# Changing an antibody's interface with a single-stranded DNA-binding protein

The target is a single-stranded DNA-binding protein from Hydrogenophaga sp., possibly just one domain of it.

Target sequence: MNNVIVIQRHAHLAGAVKLEFVKGREGQLARAVLTAISNQYRGRGEEREERSIAIRWTLWGTQAEHAAEYLGKGSHVNLLGRVHNTQYQDSEGREVHGLEFTAEDIDYLDSKAKREARRARHSAHSAHNQARSKRQPAHA

The binder is an antibody Fv, numbered sequentially along each chain.

Starting heavy and light chains: VH: QVQLQQSDAELVKPGASVKISCKASGYTSPVIFIHWAKQKPEQGLEWIGYIVLQFGVTKYNEKFKGKATLTADKSSSTAYMQLNSLTSEDSAVYFCKRGIKSHWGQGTTLTVSS VL: DIQMTQSPASLSVSVGETVTITCRASENVNRNVAWYQQKQGKSPQLLVYAAKNLGDGVPSRFSGSGSGTQYSLKINSLQSEDFGSYYCQHHNSHPWTFGGGTRLEIK

This is the structural model for those sequences.
Amino acid sequence: MNNVIVIQRHAHLAGAVKLEFVKGREGQLARAVLTAISNQYRGRGEEREERSIAIRWTLWGTQAEHAAEYLGKGSHVNLLGRVHNTQYQDSEGREVHGLEFTAEDIDYLDSKAKREARRARHSAHSAHNQARSKRQPAHA
Amino acid sequence: QVQLQQSDAELVKPGASVKISCKASGYTSPVIFIHWAKQKPEQGLEWIGYIVLQFGVTKYNEKFKGKATLTADKSSSTAYMQLNSLTSEDSAVYFCKRGIKSHWGQGTTLTVSS
Amino acid sequence: DIQMTQSPASLSVSVGETVTITCRASENVNRNVAWYQQKQGKSPQLLVYAAKNLGDGVPSRFSGSGSGTQYSLKINSLQSEDFGSYYCQHHNSHPWTFGGGTRLEIK
């Protein structure tokens, strides 16, 4: 029982949940993929820096169905799950190694009011970051 | 804004079949679940199953296998539920709804009477 | 099948009171619980999903809570439009099942 456990707290989805149905033992089984971004602040005050960590989570069954229904870009969640090694060969026969994160539990943190407030803050934050990176606003 | 419009009330004889429709409009999601539920007076709500419009995938409450058949027409954004071998126990209001977060349809009353 | 035992079956209360309705699941439903309001002759309306998340347009006087097998819906400062029937539902696994309902009436 020595699985590596991953907890990603206060994450936001980078995009839509991608849902598919694959063959399972008892017919069609739902599989969903989503990318969740969490931030860690370094420093203090209003000028503290943000570091983003993105994890691509795979979900199965009822969990996948719920994620596809409930979640979309910017949704606020906590995720708990596992990670395991993956290995496959590309079109040229080369081995590709990676990690697959499988969610076992998702805590849905959004309300409509919270989501709309976060969207307003996210838009302001993106505009701020864009202005700083370009020296002059490239936006209205 | 998403709307679910169900077909009109039905009065049918025992042994017949009926097909109830649920048309979704105003929806832009790439995945739409349409769930069906039965409500009899004073017996509360029972979940029948769902169909996913884009994939045609269904799940049924075992209690309703053989009684209900769920289908969909993606081009018209319409889900259908066929109820077979009707008896008085099938008299109820039937609702469709999208997944958990969404609105319910207005309901379709089915009366099975000899 | 998971059974949802909802209580109370009915309440007679006055506008302005605070009401709590409870549901007990026969096994852990992992916060996959929804609450609905239904007016007589109308469709059910979502109040809460995933135990604590308010549905779109639901007033903040409604709140959901719970974990494991125990779940509650709370209505603070009851308004005249809040009278009707309330149902809990689990969506943890199939089949989904509903509580028996709570009829909330004006005292």

The target's site includes a helix bearing Thr62, Glu65, His66, Glu69 and Tyr70. Strands contribute Leu19, Phe21 and Gln28, as well as the acidic Asp105 and Asp107 next to Tyr108. Another helix supplies the basic Lys112, Arg115 and Arg119.

All structures and binding changes here come from a computational model that evaluates predicted interfaces, and none is measured. Each mutant is made from, and compared with, the best design so far, called the template.

## Light His91Gln

Light His91, in CDR-L3, rests against target His66 and hydrogen-bonds to it through both backbone and side chain. In the His91Gln mutant, the predicted interaction is strengthened, and this becomes the template. Gln91 keeps only the backbone bond, so the contacts do not explain the gain.

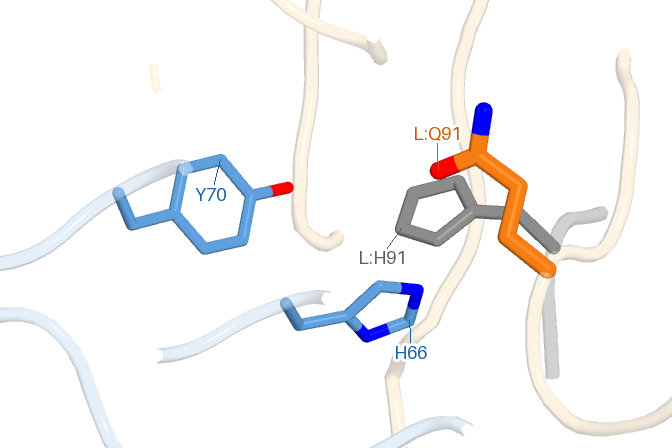
Light His91Gln near target His66 and Tyr70, with the old side chain gray, the new one orange and target residues blue. Throughout, dashed lines are the polar contacts of just the one model drawn; the text follows the consensus of the predictions, so the two can differ.

## Heavy Phe33Ile, Val57Asn and Lys101Thr; light Asn92Tyr

Heavy Phe33 touches target Leu19, Phe21 and Glu65, and heavy Val57 touches Phe21 and Gln28. Heavy Lys101 lies against target Tyr70, near the like-charged Arg115 and Arg119. Light Asn92 has a backbone hydrogen bond to target Thr62.

The predicted change in binding is a large decrease, and no reliable complex emerges. Lost nonpolar packing around target Phe21 may outweigh any relief of charge repulsion.

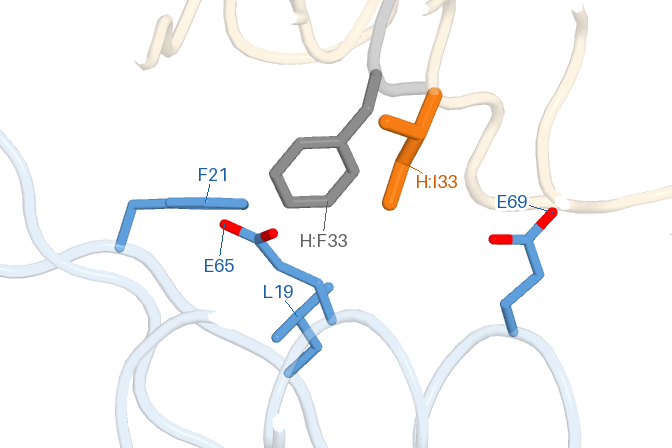
Heavy Phe33Ile with target Leu19, Phe21, Glu65 and Glu69.

## Heavy Val31Ala and Val57Tyr; light Asp56Ser and Ser93Thr

Heavy Val31 contacts target Leu19, and heavy Val57 contacts Phe21 and Gln28. Light Asp56 forms salt bridges with target Arg115 and Arg119, while light Ser93 grazes Thr62.

Bearing these substitutions, the binder is predicted to bind far less strongly. Its placement becomes uncertain, so the effects of altered packing and lost charge cannot be separated.

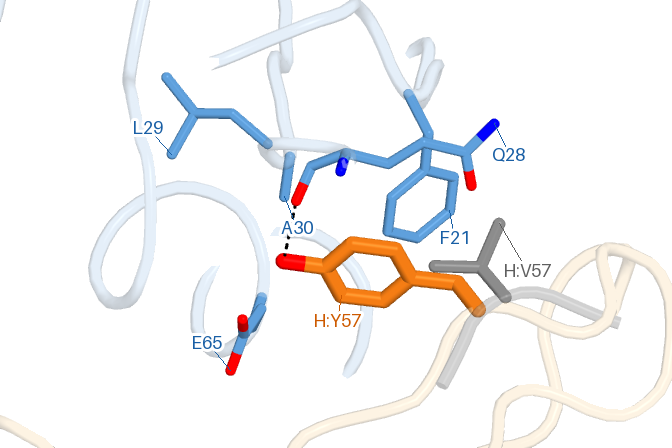
Heavy Val57Tyr with target Phe21, Gln28 and nearby residues.

## Heavy Phe33His and Phe55Tyr; light Arg31Lys and Asn92Leu

Both heavy phenylalanines meet target Phe21, and Phe33 also reaches Leu19 and Glu65. Light Arg31 pairs with target Asp105, and light Asn92 has its backbone bond to Thr62.

With these changes, the modelled binder appears to bind much less tightly and finds no dependable position. More polar rings may suit the hydrophobic patch poorly, though neither is tested alone.

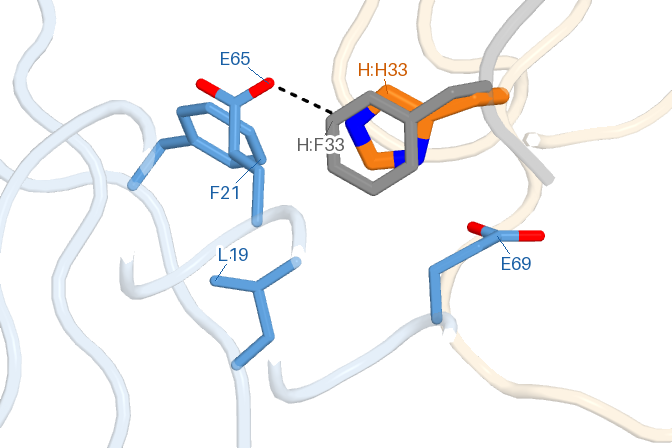
Heavy Phe33His with target Leu19, Phe21, Glu65 and Glu69.

## Heavy Val57Asn and Lys101Asn; light Gln91Asp and His94Tyr

Heavy Val57 sits against target Phe21 and Gln28, and heavy Lys101 against Tyr70. Light Gln91 has its backbone bond to target His66, and light His94 hydrogen-bonds to Glu65.

According to the prediction, this mutant binds far worse than the template, with no trustworthy structure. A new carboxylate near the helix carrying target Glu65 and Glu69 is one possible cause.

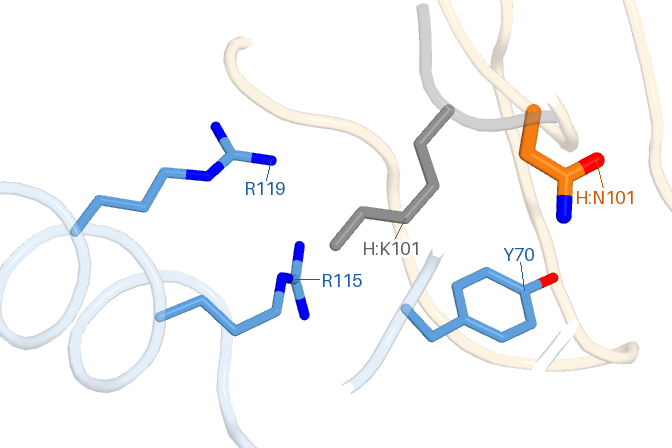
Heavy Lys101Asn, laid onto the template's pose, with target Tyr70, Arg115 and Arg119.

## Heavy Val57Leu and Gly99Ser; light Ala50Gln and Asp56Leu

Heavy Val57 contacts target Phe21 and Gln28, while heavy Gly99 brushes Glu69. Light Ala50 touches target Tyr70 and Tyr108, and light Asp56 pairs with Arg115 and Arg119.

In this mutant, the predicted interaction is greatly weakened, and its contacts cannot be trusted. Leucine cannot replace aspartate's salt bridges, but any of the changes could contribute.

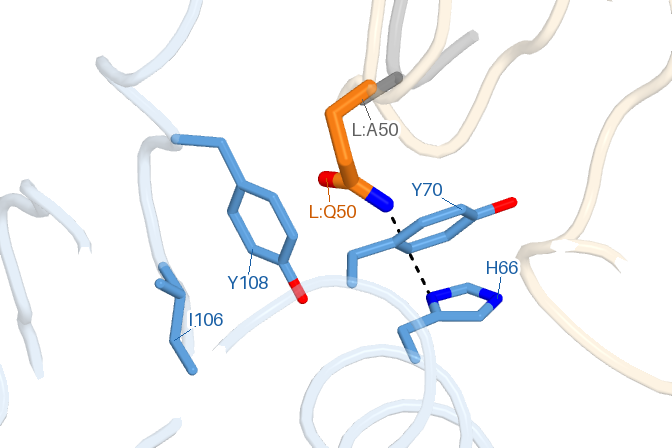
Light Ala50Gln with target His66, Tyr70, Ile106 and Tyr108.

## Heavy Tyr50Val

Heavy Tyr50, in CDR-H2, lies against target Glu65 and hydrogen-bonds to it. The computed effect of Tyr50Val is a large decrease in binding, leaving no well-defined complex. Valine lacks both the ring's reach and the hydroxyl that can donate to a carboxylate, and either loss could matter.

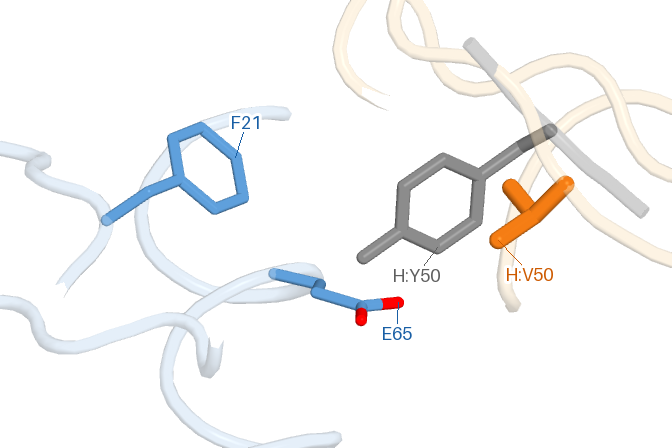
Heavy Tyr50Val with target Phe21 and Glu65.

## Heavy Tyr50Asn

The same tyrosine, partner to target Glu65, now becomes a polar amide. Bearing Tyr50Asn, the binder is expected to bind far less strongly and cannot be placed reliably. Asparagine can donate hydrogen bonds but is much shorter. Together, the two mutants suggest that this position needs tyrosine's length or ring.

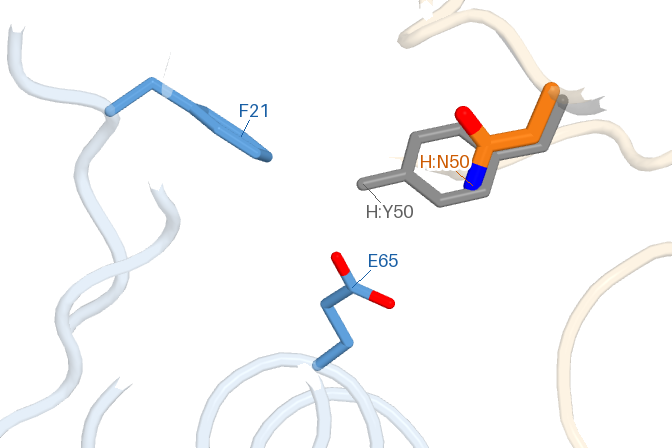
Heavy Tyr50Asn, laid onto the template's pose, with target Phe21 and Glu65.

## Light Lys52Arg

Light Lys52, in CDR-L2, forms a salt bridge with target Asp107 and a hydrogen bond to the Tyr108 backbone. With Lys52Arg, the modelled binder appears to bind about as tightly, and the template keeps lysine.

Arg52 retains the salt bridge but loses the backbone bond, while light Arg31 gains a bridge to target Asp107. Either positive side chain probably serves this acidic strand.

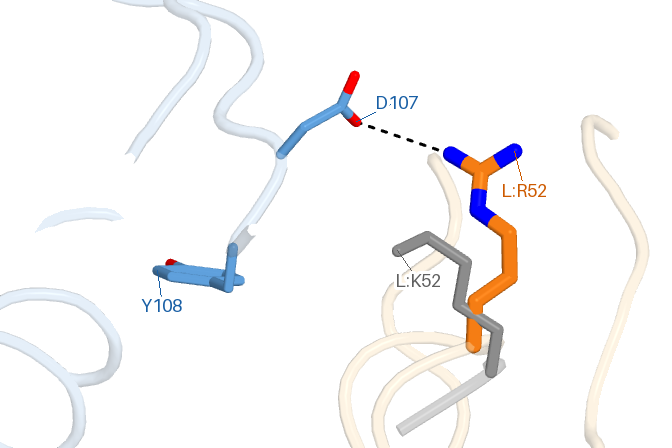
Light Lys52Arg with target Asp107 and Tyr108.

## Heavy Val57Tyr

Heavy Val57, in CDR-H2, nestles against target Phe21 and Gln28. According to the prediction, Val57Tyr binds far worse than the template, with no settled arrangement. The ring is probably too large for a space that suits valine. This change alone could account for the loss in the earlier mutant containing it.

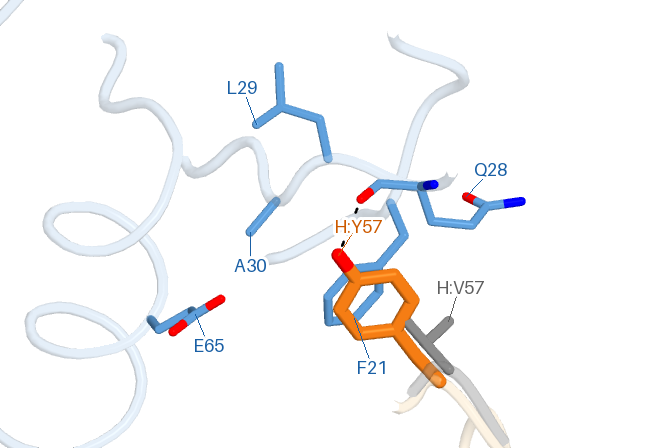
Heavy Val57Tyr with target Phe21, Gln28, Leu29, Ala30 and Glu65.

## Light Asn32Gly, Tyr49Thr, Asn53Tyr and Leu54Pro

Light Asn32 touches and hydrogen-bonds to target His66, and light Tyr49, in the framework, lies against Tyr70. Light Asn53 skims target Tyr108 and Asp110, while light Leu54 has a backbone bond to Arg115.

In this mutant, the predicted interaction is greatly weakened and the complex is uncertain. Glycine loosens a backbone and proline restricts it, so altered loop shapes may contribute.

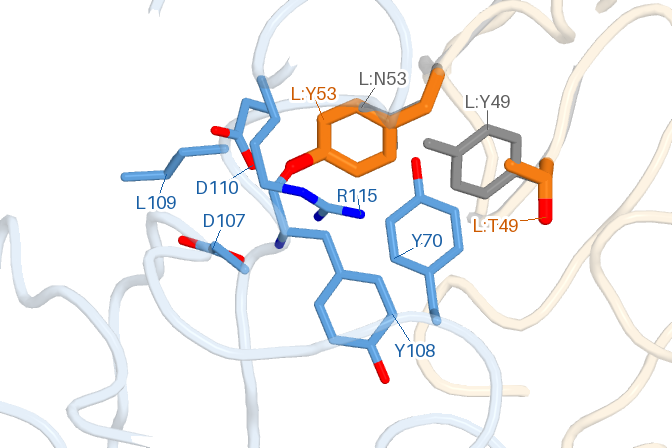
Light Asn53Tyr and Tyr49Thr with target Tyr70, Tyr108, Asp110 and Arg115.

## Light Trp96Phe

Light Trp96, in CDR-L3, contacts target His66. The predicted change in binding for Trp96Phe is an increase, and the mutant becomes the template. Phe96 rests against target Thr62 instead. The smaller ring may fit this helix more comfortably while still offering a nonpolar surface.

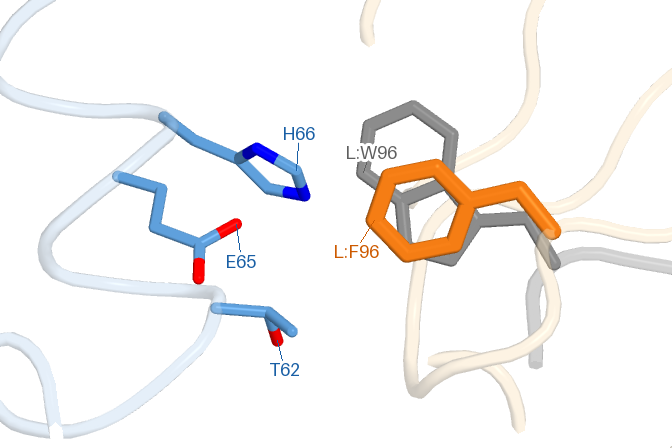
Light Trp96Phe with target Thr62, Glu65 and His66.

## Heavy Thr28Asp, Phe33Tyr and Lys59Asp; light Tyr49Phe

Heavy Thr28 has no lasting contact, whereas heavy Phe33 touches target Leu19, Phe21, Glu65 and Glu69. Heavy Lys59 hydrogen-bonds to the target Gln28 backbone. Light Tyr49 contacts target Tyr70 and Arg115, hydrogen-bonding to the latter.

Bearing these substitutions, the binder is predicted to bind much less strongly, without a credible placement. Added negative charge may be unwelcome near the target's glutamates, although no change is isolated.

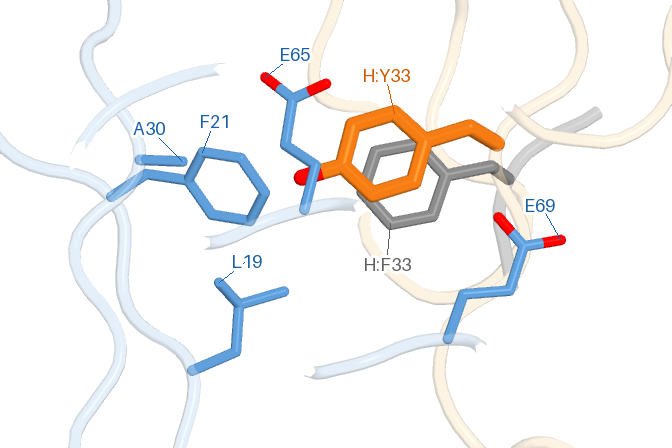
Heavy Phe33Tyr with target Leu19, Phe21, Glu65 and Glu69.

## Heavy Val52Ile and Phe55Tyr; light Arg31Lys and Ser93Gly

Heavy Val52 and Phe55 both touch target Phe21. Light Arg31 pairs with target Asp105, and light Ser93 just reaches Thr62. With these changes, the modelled binder appears to bind far less tightly.

Both new heavy residues still meet target Phe21, and heavy Tyr55 also touches Leu19 and bonds to its backbone. Light Lys31 bridges target Asp105 and Asp107, and light Gly93 gains a backbone bond to Thr62. Elsewhere, however, heavy Phe33 loses target Phe21, light Lys52 loses its bridge to Asp107, and light Asn92 loses its bond to Thr62. These losses may outweigh the local gains.

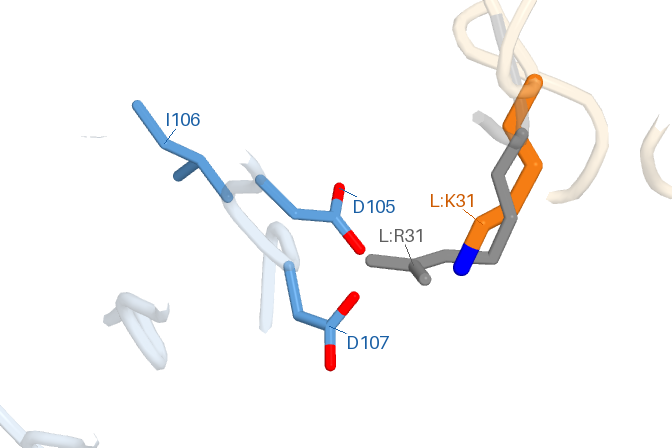
Light Arg31Lys with target Asp105, Ile106 and Asp107.

## Heavy Phe33Trp; light Tyr49Leu, Ala50Phe and Asn92Lys

Heavy Phe33 spans target Leu19, Phe21, Glu65 and Glu69. Light Tyr49 meets target Tyr70 and Arg115, light Ala50 touches Tyr108, and light Asn92 has a backbone bond to Thr62. According to the prediction, this mutant binds better than the template, which it replaces.

Light Phe50 reaches target His66, Tyr70 and Tyr108. Light Leu49 keeps only Tyr70, light Lys92 keeps the backbone bond, and heavy Trp33 retains all but Phe21. Heavy Ile100 shifts its packing from target Tyr70 to Glu69, light Asn53 gains a hydrogen bond to Tyr70, and light Arg31 gains a bridge to Asp107. Fuller packing among the target's aromatic rings is a plausible reason, but the credit belongs to the combination.

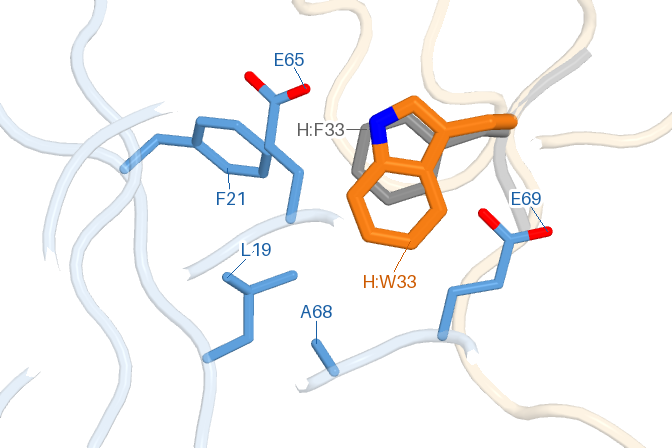
Heavy Phe33Trp with target Leu19, Phe21, Glu65, Ala68 and Glu69.

## Heavy Ser29Glu

Heavy Ser29, in CDR-H1, makes no consistent target contact. In the Ser29Glu mutant, the predicted interaction is roughly preserved, and the template keeps serine. Glu29 finds no steady partner either, which probably explains the result, although heavy Val31 loses touch with target Leu19.

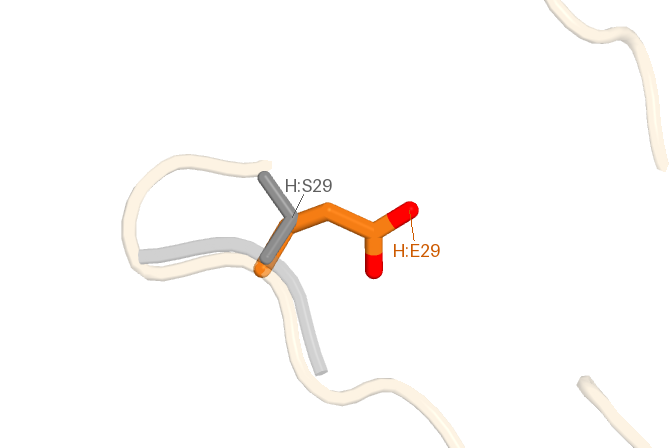
Heavy Ser29Glu, with no target residue close enough to be drawn.

## The resulting design

The best design carries heavy Phe33Trp and light Tyr49Leu, Ala50Phe, His91Gln, Asn92Lys and Trp96Phe. It is predicted to bind far better than the starting antibody, through a confidently modelled interface.

Final sequences: VH: QVQLQQSDAELVKPGASVKISCKASGYTSPVIWIHWAKQKPEQGLEWIGYIVLQFGVTKYNEKFKGKATLTADKSSSTAYMQLNSLTSEDSAVYFCKRGIKSHWGQGTTLTVSS VL: DIQMTQSPASLSVSVGETVTITCRASENVNRNVAWYQQKQGKSPQLLVLFAKNLGDGVPSRFSGSGSGTQYSLKINSLQSEDFGSYYCQHQKSHPFTFGGGTRLEIK

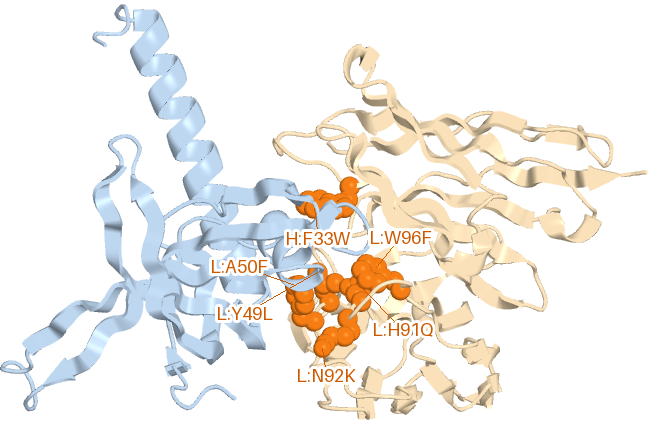
The whole final complex, with the target pale blue, the binder pale orange and side chains that differ from the start as orange spheres.

## What this target wants from a binder

The predictions favor nonpolar cover for target Leu19 and Phe21, supplied by heavy Val31, Trp33, Val52, Phe55 and a compact Val57. Along the central helix, they favor heavy Tyr50 reaching target Glu65, light Gln91 beside His66, and phenylalanine over tryptophan at light 96. Light His94 and heavy Ile100 add contacts to target Glu65 and Glu69, respectively.

Around target Tyr70 and Tyr108, hydrophobic light Leu49 and Phe50 are favored as part of a combination. Target Asp105 and Asp107 pair with positive side chains at light 31 and 52, with lysine and arginine about equal at 52.

The clearest things to avoid are shortening heavy Tyr50 and placing a bulky ring at heavy 57. More polar rings at heavy 33 and 55 are also suspect, though they appear only alongside other changes. Even conservative changes that add local contacts can lower predicted binding, so the predictions favor keeping the surrounding interface intact.